# Editing a nanobody against a PIN family toxin

The target is a putative bacterial toxin-antitoxin system toxin component of the PIN family.

Target sequence: MIRAVLDTNIWVSAMLTPDKPPAKILEIALTGRMRLIISPGIIAEIGRVLQYPKVKKALKNHRITFQEVDDVIFKLLKVALITPGKTLAEGVSNDPADDMIIACALEGRADFIISGDHHLTDLGYYQGIKIVDPATFWTLMTRLDEA

Starting nanobody, numbered sequentially along the chain: QVQLVESGGGLVQAGGSLRLSCAASGNISYFNLVGWYRQTPGSQRELVATIAAIEGNYAGNTNYVDSVKGRFTISGDNAKNTVYLQMSSLKPEDTAVYYCNLNVVSRLRYPYNDYWGQGTQVTVSS

All structures and binding outcomes here are computed predictions, and none has been measured.

1. What happens when the binder's leucine 33 is changed to glycine? The edit is predicted to diminish binding sharply, so the starting design remains the running best. Leu33, in CDR1, nestles against the target's Pro40, Ile82, Thr83 and Pro84. Glycine makes no lasting contact and the nanobody shifts position, suggesting that the leucine anchors it on this largely nonpolar patch.

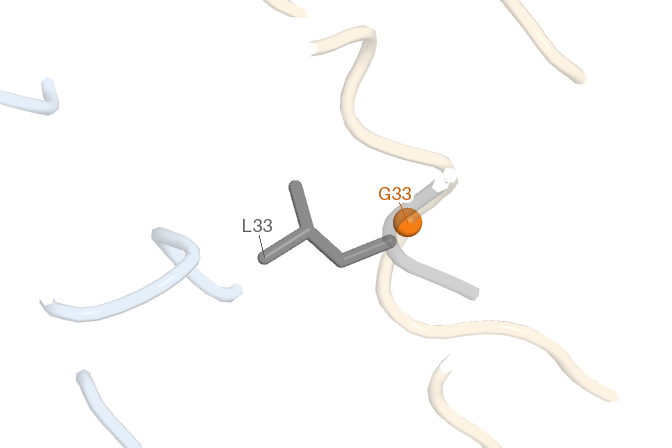
Leucine 33 to glycine, old binder overlaid on the new pose, with gray for old, orange for new and blue for target residues (none close enough to appear here). Dashes in these pictures mark polar contacts in a single prediction; some don't hold up in repeat predictions, and the text doesn't count them.

2. How does alanine 52 to valine fare? Predicted binding is essentially unchanged, and the edit is not kept. In CDR2, Ala52 grazes the target's Ile82, whereas the larger valine rests against it. Despite further new contacts from binder Phe31 and Tyr37, the added packing brings no clear benefit.

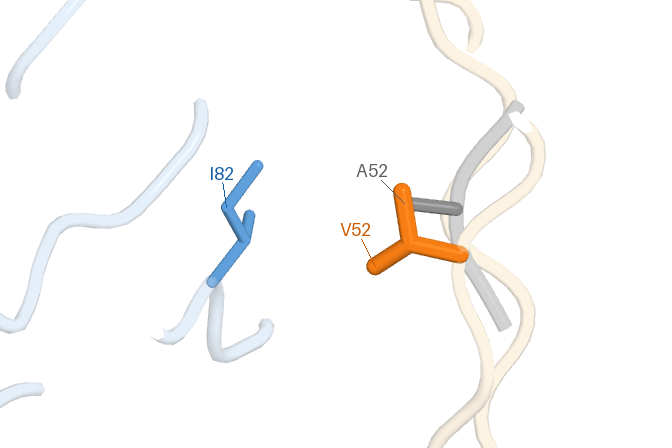
Alanine 52 to valine, beside target Ile82.

3. What does phenylalanine 31 to leucine do? This mutant is a better predicted binder and becomes the running best. Both CDR1 side chains touch the target's Ile82, so the contacts do not explain the gain. A branched aliphatic group may simply fit more comfortably than a flat ring.

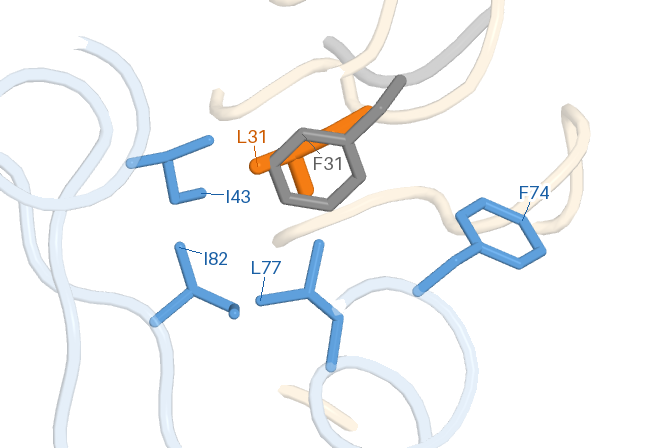
Phenylalanine 31 to leucine, with target Ile43, Phe74, Leu77 and Ile82.

4. What comes of combining leucine 33 to asparagine, threonine 50 to leucine and arginine 107 to methionine? The predicted effect is strongly negative, and all are discarded. Previously, binder Leu33 covered the target patch around Ile82, Thr50 in CDR2 met target Pro84, and Arg107 in CDR3 formed salt bridges with target Asp70 and Asp71. The mutant cannot be placed reliably, so its contacts are unknown. Losing Leu33 is a plausible cause, given the glycine result, but the edits cannot be separated.

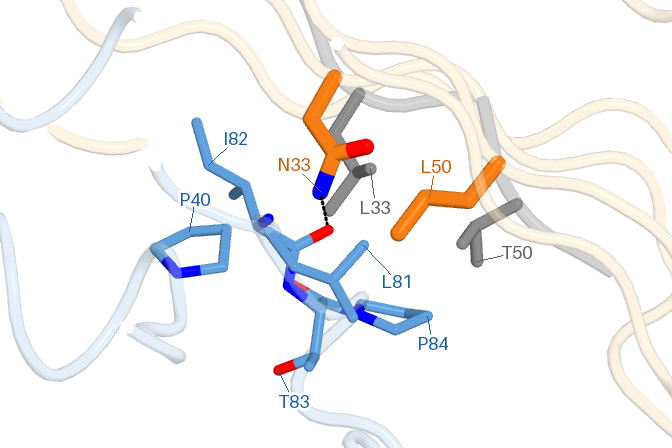
Leucine 33 to asparagine and threonine 50 to leucine, with target Pro40 and Leu81 through Pro84.

5. How about threonine 50 to tyrosine, arginine 109 to lysine and tyrosine 112 to phenylalanine? Together they give a poorer predicted binder and are dropped. Binder Tyr50 reaches target Thr83 as well as Pro84. In CDR3, Lys109 preserves the contact with target Phe66, while Phe112 keeps target Pro40 and Ala44 but loses Gly41. Framework Asn61 and Asn63 lose hydrogen bonds to the target backbone, which may outweigh the new contacts.

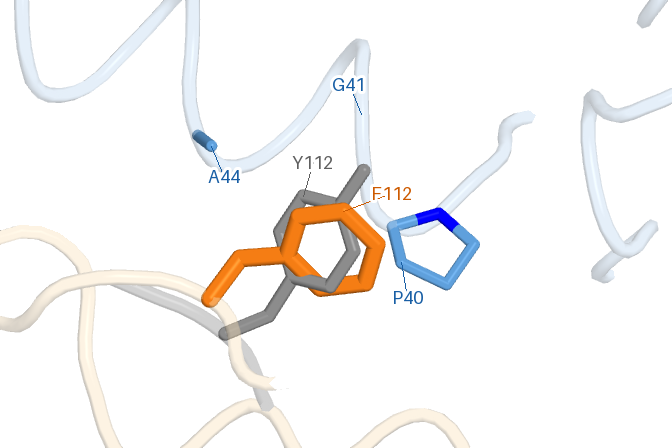
Tyrosine 112 to phenylalanine, with target Pro40, Gly41 and Ala44.

6. What is the effect of tyrosine 112 to serine alone? Predicted binding stays about level, and tyrosine is retained. Its ring lies across the target's Pro40, Gly41 and Ala44, while serine only brushes Pro40. Binder Arg107 also loses its salt bridge to target Asp70. The ring's packing therefore seems dispensable.

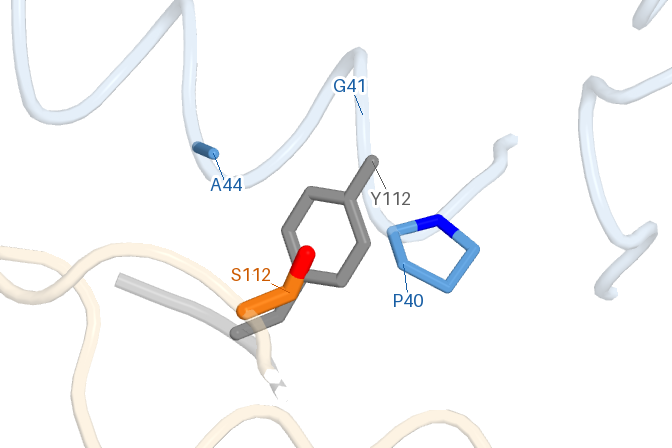
Tyrosine 112 to serine, near target Pro40, Gly41 and Ala44.

7. What follows from arginine 107 to isoleucine, arginine 109 to threonine and aspartate 114 to asparagine? These CDR3 edits are predicted to diminish binding and are set aside. Ile107 gives up the salt bridges and lies against target Gly47, Phe66, Asp70 and Ile73, while Thr109 finds no stable partner. At binder position 114, a salt bridge to target Lys86 becomes a hydrogen bond. Lost charge pairing may be responsible, though no edit is isolated.

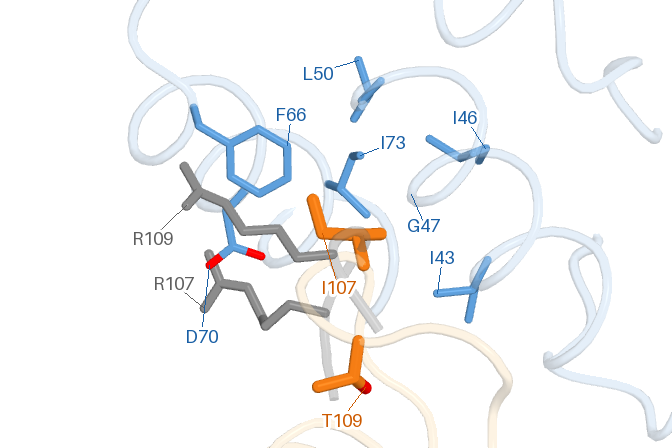
Arginine 107 to isoleucine and arginine 109 to threonine, old binder overlaid on the new pose, near target Gly47, Phe66, Asp70 and Ile73.

8. How does leucine 31 to arginine turn out? The predicted effect is negative, so leucine stays. Arginine contacts the target's Phe74 instead of Ile82, and binder Tyr30 and Ala52 lose packing against those respective residues. A long, charged side chain probably suits this hydrophobic surface less well.

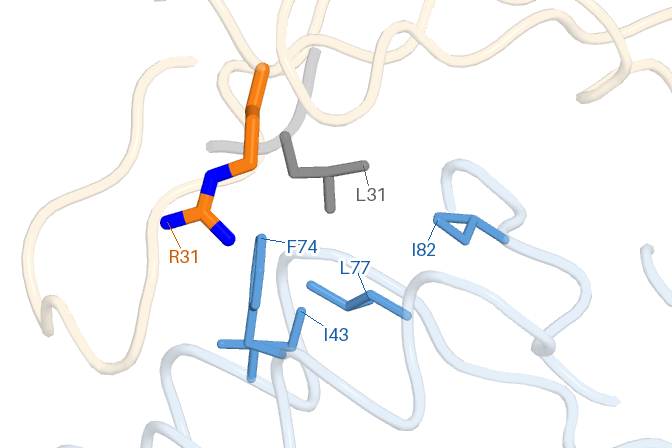
Leucine 31 to arginine, with target Ile43, Phe74, Leu77 and Ile82.

9. What about tyrosine 112 to histidine? The predicted effect is roughly neutral, leaving the running best as it is. The smaller ring keeps target Ala44 but lets go of Pro40 and Gly41. As with serine, this points to a tolerant position.

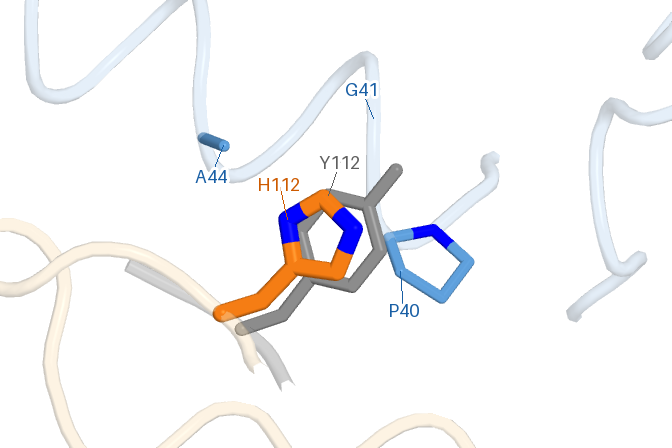
Tyrosine 112 to histidine, beside target Pro40, Gly41 and Ala44.

10. What does the binder's arginine 109 to threonine do by itself? It is predicted to boost binding and joins Leu31 in the running best. The arginine leaned on target Phe66, whereas threonine only skims target Gly47. The gain may be indirect, since neighboring binder Tyr110 now meets target Ile43 and Gly47. The same edit was part of mutant 7, showing how a combination can hide a useful change.

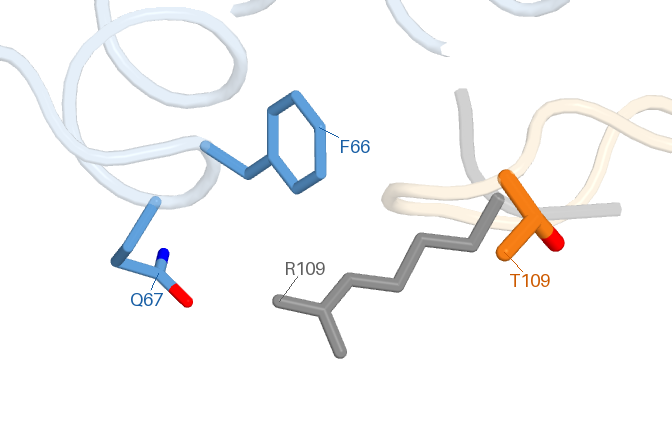
Arginine 109 to threonine, with target Phe66 and Gln67.

11. What results from asparagine 101 to arginine? This mutant is a poorer predicted binder and is not kept. Asn101, in CDR3, has only a glancing contact with the target's Lys86. Arginine presses against that lysine, and the two positive charges probably repel. The binder's Trp116 also loses contact with it, and framework hydrogen bonds to the target's Arg109 disappear.

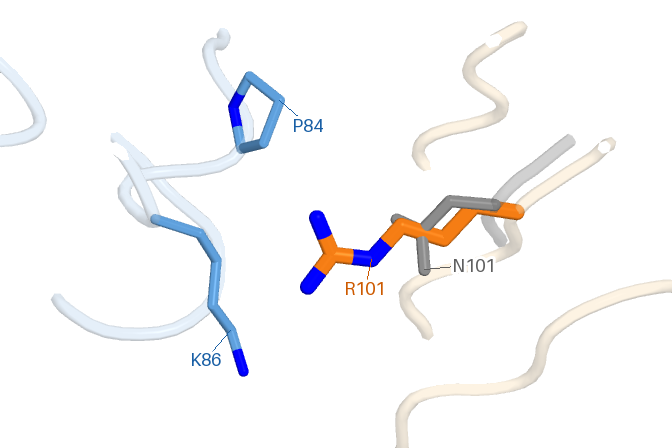
Asparagine 101 to arginine, with target Pro84 and Lys86.

12. How do leucine 31 to isoleucine, arginine 107 to leucine and aspartate 114 to arginine fare together? They are predicted to diminish binding greatly, and none is retained. Binder residue 31 moves from target Ile82 to Leu77, while Leu107 exchanges salt bridges for packing around target Ile46, Phe66 and Ile73. Binder Arg114 puts a positive charge beside target Lys86, where aspartate had paired with it. Repulsion would fit the preceding result, although any of the edits could contribute.

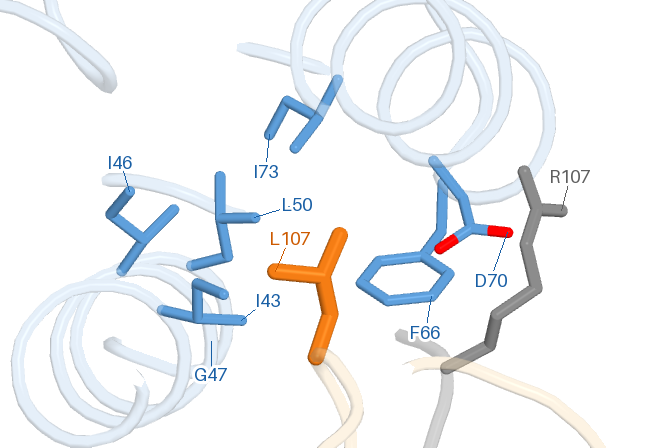
Arginine 107 to leucine, old binder overlaid on the new pose, near target Ile46, Phe66, Asp70 and Ile73.

13. What happens with tyrosine 30 to arginine? Predicted binding hardly moves, and the running best stands. In CDR1, Tyr30 touches target Phe74 and Leu77 and hydrogen bonds to Asp70 and the Phe74 backbone. Arginine still rests on Phe74 and forms a salt bridge with target Asp71, but binder Arg107 loses its own bridges. The gains and losses may cancel.

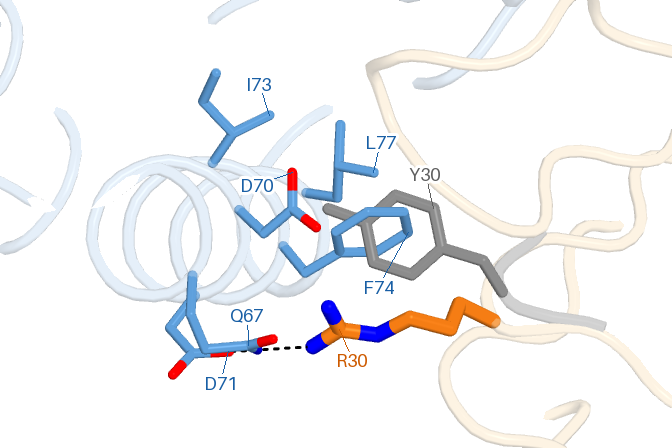
Tyrosine 30 to arginine, near target Asp70, Asp71, Phe74 and Leu77.

14. How does isoleucine 54 to leucine compare? It gives a comparable predicted binder and is not adopted. Both CDR2 side chains meet target Phe74 and Leu77, and leucine also reaches Lys78. Elsewhere, binder Arg107 loses its salt bridges and Asn63 a hydrogen bond. Either hydrophobic isomer appears adequate against this helix.

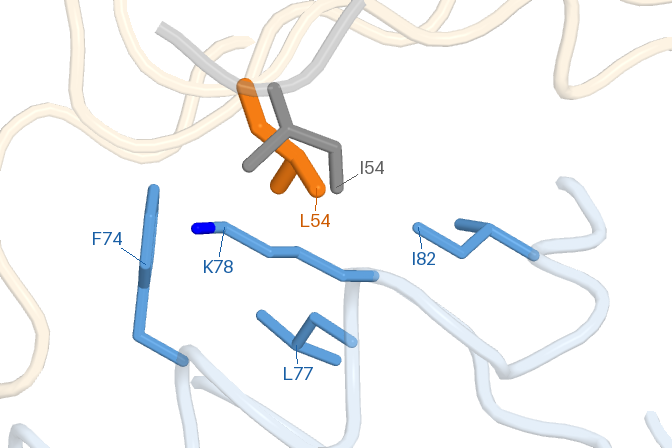
Isoleucine 54 to leucine, with target Phe74, Leu77, Lys78 and Ile82.

15. What does asparagine 101 to tryptophan bring? There is little predicted change, so asparagine remains. The large ring lies against target Pro84 and Lys86, where asparagine made scant contact. Since bulk is tolerated, arginine's earlier penalty at this position more likely reflects charge than size.

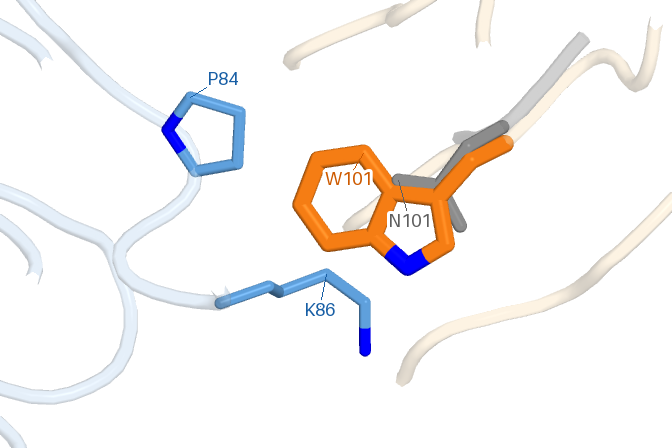
Asparagine 101 to tryptophan, beside target Pro84 and Lys86.

16. What comes of tyrosine 30 to arginine, valine 104 to serine and leucine 108 to valine? The predicted effect is positive, and all enter the running best. Binder Arg30 again pairs with target Asp71, replacing Arg107 there. In CDR3, neither residue at 104 makes a lasting target contact. Val108 keeps leucine's packing and backbone hydrogen bond with target Asp70 and adds Ile43, Ile46 and Ile73. That hydrophobic fit may help, and Arg30 alone was neutral, but no single edit can take the credit.

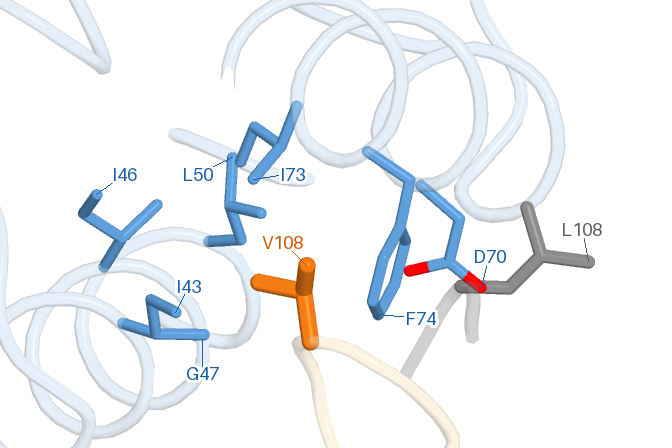
Leucine 108 to valine, old binder overlaid on the new pose, near target Ile43, Ile46, Asp70 and Ile73.

Mutant 16 is the overall best, a far better predicted binder than the start, with a confidently modelled interface. It carries Arg30, Leu31, Ser104, Val108 and Thr109.

Its sequence: QVQLVESGGGLVQAGGSLRLSCAASGNISRLNLVGWYRQTPGSQRELVATIAAIEGNYAGNTNYVDSVKGRFTISGDNAKNTVYLQMSSLKPEDTAVYYCNLNSVSRVTYPYNDYWGQGTQVTVSS

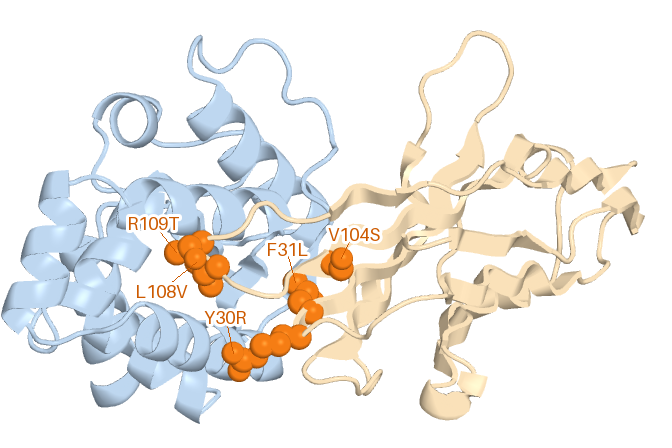
The final complex, with the target pale blue, the binder pale orange and side chains that differ from the start as orange spheres.

The predictions favor a binder that covers this target's nonpolar surface with aliphatic side chains. Leu33 sits on target Pro40 and Ile82 through Pro84, Leu31 and Ile54 meet target Leu77 and Ile82, and Val108 lies among target Ile43, Ile46 and Ile73.

Around that core, they favor complementary charges: binder Arg30 and Arg107 opposite target Asp71 and Asp70, binder Asp114 opposite target Lys86, and binder Asp66 opposite target Arg109. Framework Asn61, Asn63 and Tyr64 add hydrogen bonds, although neither they nor Asp66 were edited. Threonine is preferred to arginine at binder position 109, while position 112 accepts varied side chains.

The predictions argue against removing the Leu33 side chain, putting arginine at binder position 31 or bringing positive charge near target Lys86. Hydrophobic replacements for binder Arg107 also merit caution, though they appear only in combinations. Extra packing alone, as with Val52 or Trp101, is not enough to boost predicted binding.